# A helical minibinder against an acyl-homoserine-lactone synthase

The starting design is a 79-residue minibinder that lays its second helix across a bacterial acyl-homoserine-lactone synthase, with a helix on either side adding contacts. All structures and outcomes here are computed, so every statement about binding is a prediction from a modeled interface.

Target sequence: MHTVVTGSLEQLSEIERDGMFRLRYEVFHERLGWQVHTTPDGKEIDQYDALPDASYIVARTPDHRVDACWRILPTLGPNMLRDVFPELLHGQPAPASADCWELSRFALATARLASTEDAGNPQLGFGELSVALMTEASRLAQAHGVARYVTVTTAPIERMLKKQGVNVHRLGPPVRIGGVLTVACFIEADEITRRALGQ

Starting binder: MSLREAAREVLRIIRRWRRRSGRRNSRRYAWDFLALLMRFSNYIIMQYRNGELSESIGEAFDFIDDPDDFERFLEELAR

Predicted structure:
Amino acid sequence: MHTVVTGSLEQLSEIERDGMFRLRYEVFHERLGWQVHTTPDGKEIDQYDALPDASYIVARTPDHRVDACWRILPTLGPNMLRDVFPELLHGQPAPASADCWELSRFALATARLASTEDAGNPQLGFGELSVALMTEASRLAQAHGVARYVTVTTAPIERMLKKQGVNVHRLGPPVRIGGVLTVACFIEADEITRRALGQ
Amino acid sequence: MSLREAAREVLRIIRRWRRRSGRRNSRRYAWDFLALLMRFSNYIIMQYRNGELSESIGEAFDFIDDPDDFERFLEELAR
Repeated sequence: MHTVVTGSLEQLSEIERDGMFRLRYEVFHERLGWQVHTTPDGKEIDQYDALPDASYIVARTPDHRVDACWRILPTLGPNMLRDVFPELLHGQPAPASADCWELSRFALATARLASTEDAGNPQLGFGELSVALMTEASRLAQAHGVARYVTVTTAPIERMLKKQGVNVHRLGPPVRIGGVLTVACFIEADEITRRALGQ
Repeated sequence: MSLREAAREVLRIIRRWRRRSGRRNSRRYAWDFLALLMRFSNYIIMQYRNGELSESIGEAFDFIDDPDDFERFLEELAR
């Protein structure tokens, strides 16, 4: 059974931090010098992880294996939409508000989760674990007076989130970034989204 | 890992997942698919920004609507 924990790097345990950065390596490891830093011991860490205001949602097993994570950045400071994907702003200012946080670096241990039935460990499925992360994100937003998240995603993901009933809507039109339609989306931390997550 | 190798890895995972899935029109099945697609979507954004994916392959990704579309996309990419 996974436990979902949340906090800054200082609030997470060393095992949770280490496991998260190793999971991100599995998902995001740099091949061609994009703005992703890796270490010789297999971690993925970028400049936003050095910000004191960065926080994280981490899902881990009882033996402390991290199988899913997401990063939360305030929109009042440096963030990926503003700094890395400004073309998605279409000349408008980036969201910058105490009531809007940014999600980035969604990571899921798909290979390990796909094989855990053979190992006999009780595990959440891929979808259940993703819903658990989104549920925690919604709870955190409510606890801190945050009305919505913004995130950079692709057109198929936006469509699938809408099909599931999540209250997601575009900041602006999609832009083809390297051949795929990429879009900045708001996800409202509201009753519609909570209902879609089965809350 | 090359994009082709990554596609082959994801293809193995999605085929295993599809063989095990019982009710293919269930809400659980849809959330499982969304989670797999989210995982691969992040990988695509990062790799494609480095110029490794053709525009026609990117368009095929844009129109993925269900696991059959995703599997066909991955098969083509894994070639």

On binder helix 2, Trp31, Leu34 and Met38 meet a nonpolar target surface that includes Met134, Ile157 and Leu161. Helix 1 lies by the target's Thr110 and Phe126, while helix 3 reaches its Pro156, Arg159 and Val180. Each candidate makes replacements in the running best binder, initially this design.

## Helix 3 and the flanks of helix 2

What happens with leucine in place of Glu55 and lysine in place of Phe61, both on helix 3?

The candidate ranks far lower. Phe61 rests against the target's Thr154, Pro156 and Val180, and lysine keeps only Val180. A flexible, charged chain is probably a poor substitute for a ring on this largely nonpolar patch. Position 55 only grazes the target either way, though its effect cannot be separated.

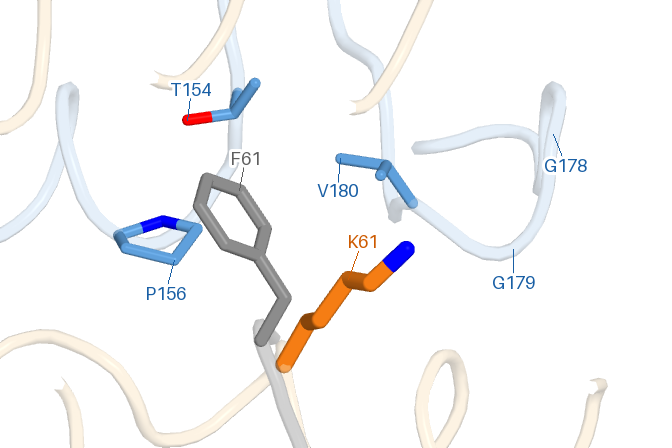
Lysine in place of Phe61 near the target's Thr154, Pro156 and Val180, with the old side chain gray, the new one orange and target residues blue. Throughout, dashed lines are the polar contacts of just the one model drawn; the description keeps to bonds found in a majority of the models.

How does the design fare with tyrosine in place of Leu37, phenylalanine in place of Glu52 and leucine in place of Phe61?

Predicted binding is weaker. Tyr37 keeps the target's Pro156 and Ile157 and adds Met160, while loop position 52 stays out of steady contact. Leu61 merely brushes target Pro156, suggesting that a smaller nonpolar side chain cannot span the patch the ring covers.

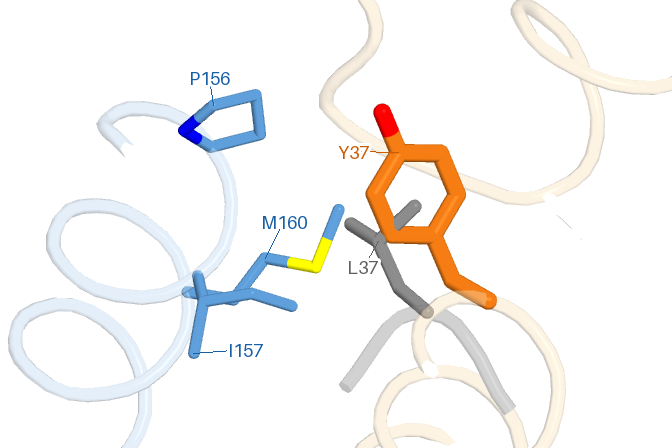
Tyrosine in place of Leu37, with the target's Pro156, Ile157 and Met160.

What about tyrosine in place of Arg20 on helix 1, with phenylalanine in place of Tyr48 on helix 2?

The ranking is about the same, and the running best stays. Position 20 trades a salt bridge to target Asp118 for contact with Pro122. Position 48, without its hydroxyl, shifts from the target's Ile177 toward Val180 while keeping Gly178. These exchanges may be minor, or may cancel.

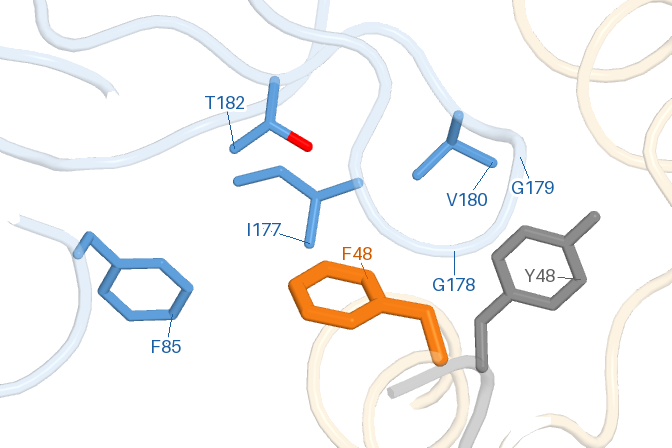
Phenylalanine in place of Tyr48, near the target's Ile177, Gly178 and Val180.

## The edge around the target's Arg159

What follows from histidine in place of Phe33, lysine in place of Arg49 and proline in place of Ile64?

Together they are predicted to impair binding greatly. Lys49 gains a hydrogen bond to the backbone of target Val84 and a salt bridge with Glu87. But the more polar His33 largely lets go of target Met160, and Pro64, just past helix 3, loses the backbone hydrogen bond to target Arg159. Either loss could outweigh the gains.

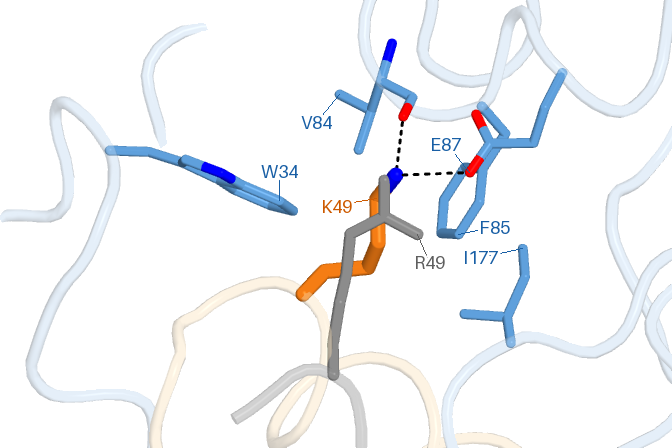
Lysine in place of Arg49, near the target's Val84, Phe85 and Glu87.

Consider methionine in place of Ile44 and valine in place of Asp62: how do they compare?

This candidate ranks lower. Met44 meets target Val180 just as isoleucine does. Val62 keeps its backbone bond to target Arg159, but has no carboxylate for the salt bridge with Arg176 or the hydrogen bond to the Leu181 backbone. Those losses are the likelier cause.

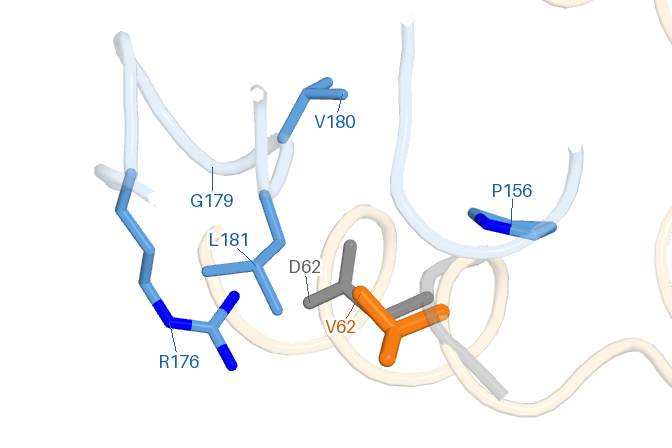
Valine in place of Asp62, near the target's Arg176 and Leu181.

What do glutamate in place of Arg49 and lysine in place of Ile64 do?

Predicted binding is much weaker. Arg49 lightly touches the target's Trp34, Val84 and Phe85, whereas glutamate makes no lasting contact. Lys64 loses the backbone bond to target Arg159. The new charges may be unwelcome near the target's Glu87 and Arg159, respectively, but neither replacement is tested alone.

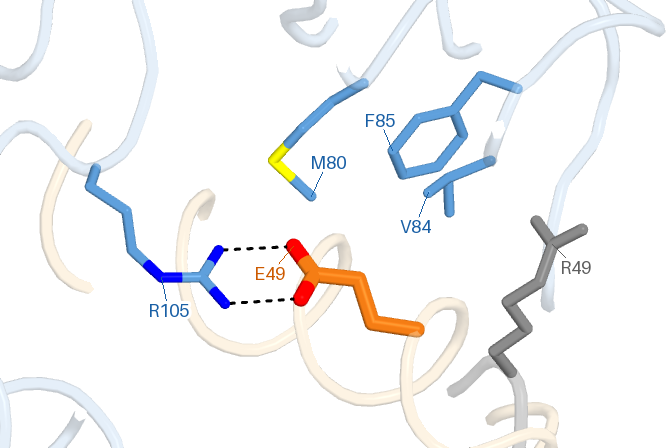
Glutamate in place of Arg49 near the target's Val84 and Phe85, with the old binder laid onto the new pose.

And methionine in place of both Glu52 and Ile64?

The pair ranks far lower. Position 52 still has no steady partner, and Met64 retains the backbone bond to target Arg159, so local contacts do not explain the drop. Elsewhere, the binder's Arg16 and Arg20 lose their salt bridges to target Asp118. Isoleucine's branched shape may help position the binder, though that is only an inference.

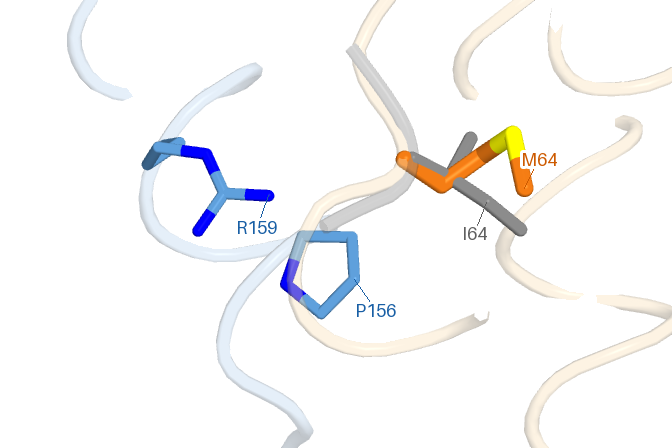
Methionine in place of Ile64, beside the target's Pro156 and Arg159.

What is the effect of aspartate in place of Asn50, on helix 2, with lysine in place of Phe61?

The replacements are predicted to impair binding severely. Asp50 gains a salt bridge with target Arg31, but Lys61 leaves the Thr154, Pro156 and Val180 patch. Nearby, the binder's Asp62 and Ile64 lose hydrogen bonds to the target's Leu181 and Arg159. The ring may therefore help seat this whole edge.

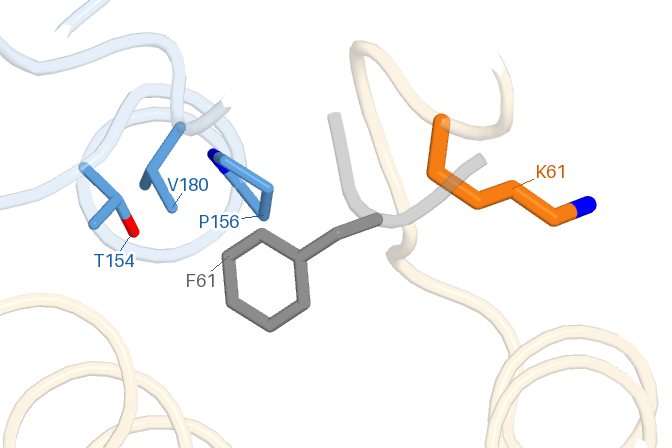
Lysine in place of Phe61, with the target's Thr154, Pro156 and Val180.

## Helix 2 and the loop after it

How do glutamate in place of Asp32 and tryptophan in place of Phe63 fare?

Predicted binding weakens. Asp32 hydrogen-bonds to the backbone of target Gly127, while the longer glutamate lies against Phe126 and Gly127 without that bond. Position 63 only skims target Arg159 with either ring. Aspartate's shorter reach may suit the site, although tryptophan's bulk could also matter.

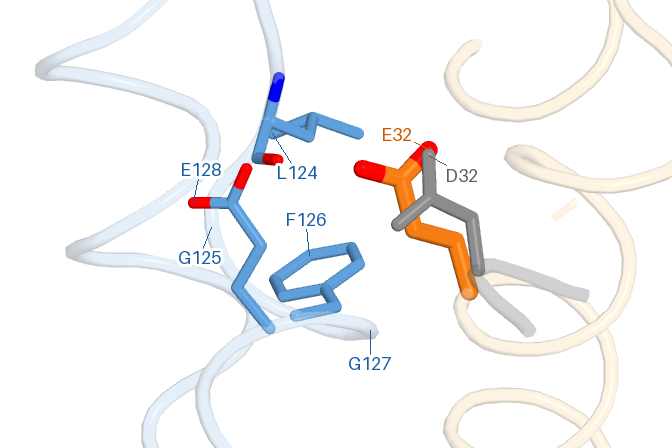
Glutamate in place of Asp32, by the target's Phe126 and Gly127.

What comes of valine in place of Gly51 and arginine in place of Glu52, both in the loop after helix 2?

The candidate ranks higher and becomes the running best, carrying both replacements forward. Neither old residue has a steady target contact, and the new ones only brush target Gly178. Elsewhere, binder Arg39 gains a hydrogen bond to target Thr110, and binder Ile45 and Tyr48 reach the target's Val152 and Val84, respectively. A reshaped loop may seat helix 2 better, but neither replacement can take sole credit.

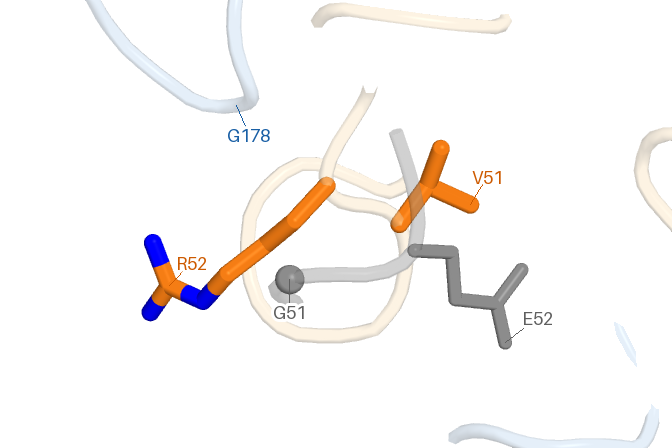
Valine in place of Gly51 and arginine in place of Glu52 near target Gly178, with the old binder laid onto the new pose.

What happens with isoleucine in place of Leu36, lysine in place of Leu53 and glutamine in place of Ile64?

This set ranks far below the running best. Ile36 keeps target Phe126 but loses Thr110, Lys53 withdraws from the target's Gly178 turn, and Gln64 gives up the backbone bond to Arg159. Binder Tyr48 also loses the target's Val84, Phe85 and Ile177. The cost may be spread across these sites.

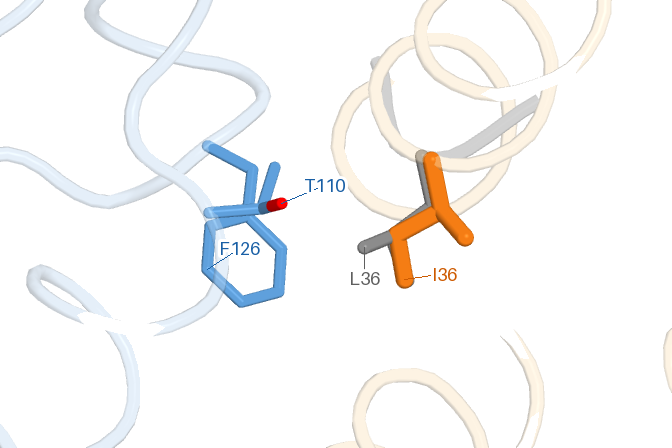
Isoleucine in place of Leu36, with the target's Thr110 and Phe126.

What about isoleucine in place of Leu34 and phenylalanine in place of Tyr43, both on helix 2?

Predicted binding is essentially unchanged, and neither is kept. Ile34 retains target Met160 and trades Ile157 and Leu161 for Gln164. Position 43 moves from glancing contacts with the target's Val27, Phe28 and Glu30 to resting on its Leu32. Both side chains remain largely nonpolar, which may explain the tolerance.

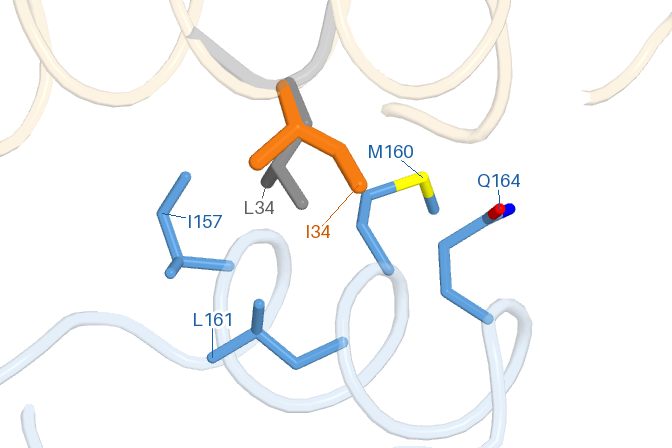
Isoleucine in place of Leu34, among the target's Ile157, Met160, Leu161 and Gln164.

How does helix 2 take alanine in place of Arg27, leucine in place of Met46 and arginine in place of Asn50?

The candidate ranks far lower, and its placement on the target is too uncertain to read new contacts. In the running best, Arg27 hydrogen-bonds to the backbone of target Ala196, Met46 lies against the target's Phe28 and Arg105, and Asn50 grazes its Trp34. Alanine cannot make that side-chain bond, but any of the replacements could be responsible.

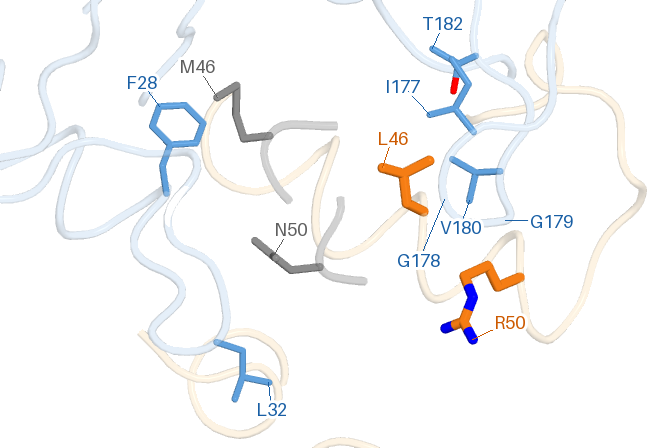
Leucine in place of Met46 and arginine in place of Asn50, with the target's Phe28 and Leu32, the candidate laid onto the earlier design's pose.

## Helix 1 and the side of helix 2

What results from glutamate in place of Ile13, on helix 1, with phenylalanine in place of Tyr43?

The ranking hardly moves, so the running best stands. Glu13 preserves isoleucine's contacts with the target's Thr110 and Ala111, reaches Ala114, and hydrogen-bonds to Thr110 and the Ala111 backbone. Phe43 settles against the target's Arg31 and Leu32. The cost of taking a carboxylate out of water may offset the new bonds.

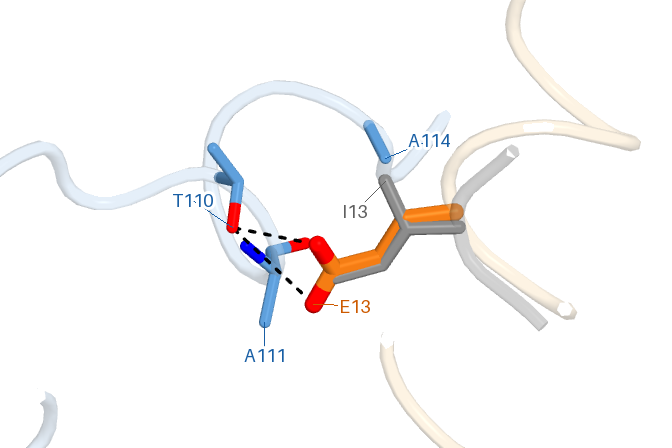
Glutamate in place of Ile13, beside the target's Thr110, Ala111 and Ala114.

And glutamate in place of Ile13 with lysine in place of Arg28 and asparagine in place of Gln47?

These are predicted to improve binding, and all are kept. Glu13 makes the same bonds as in the previous candidate, and Lys28, like arginine, only brushes target Glu128. The shorter Asn47 keeps target Glu30 and adds a hydrogen bond to the backbone of target Phe28. Since Glu13 brought no clear gain alongside Phe43, Asn47 is a plausible contributor, but it is not isolated.

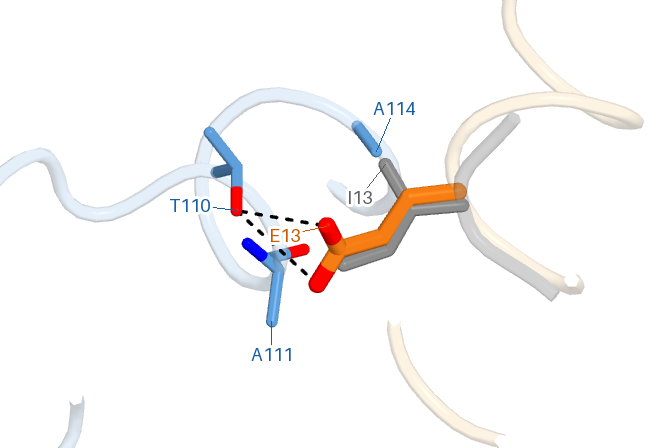
Glutamate in place of Ile13, with the target's Thr110, Ala111 and Ala114.

## What this target wants

That candidate is the best overall. Carrying Glu13, Lys28, Asn47, Val51 and Arg52, it ranks far higher than the start and has a confidently predicted interface.

Final binder: MSLREAAREVLREIRRWRRRSGRRNSRKYAWDFLALLMRFSNYIIMNYRNVRLSESIGEAFDFIDDPDDFERFLEELAR

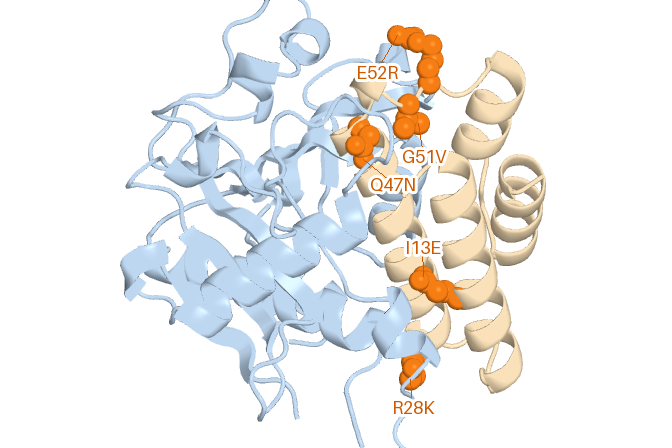
The whole final complex, with the target pale blue, the binder pale orange and side chains that differ from the start as orange spheres.

The predicted interface rests on the nonpolar face of binder helix 2: Trp31, Leu34, Leu36, Leu37, Met38, Ile45 and Met46. Beside it, the predictions favor an aromatic ring at 61 for the target's Pro156 patch, aspartate at 62 for its Arg176, and isoleucine at 64.

They also favor polar side chains that reach the target's backbone, as Glu13, Arg27, Asp32, Asn42 and Asn47 do, and the Val51 and Arg52 pair in the loop. Binder positions 20, 34, 43 and 48 appear to tolerate the changes tried.

Because replacements came in groups, the cautions are inferences. The predictions argue against lysine or leucine at 61, against replacing Ile64, against removing the charge at 62, and against accepting a new salt bridge at the expense of established nonpolar contacts.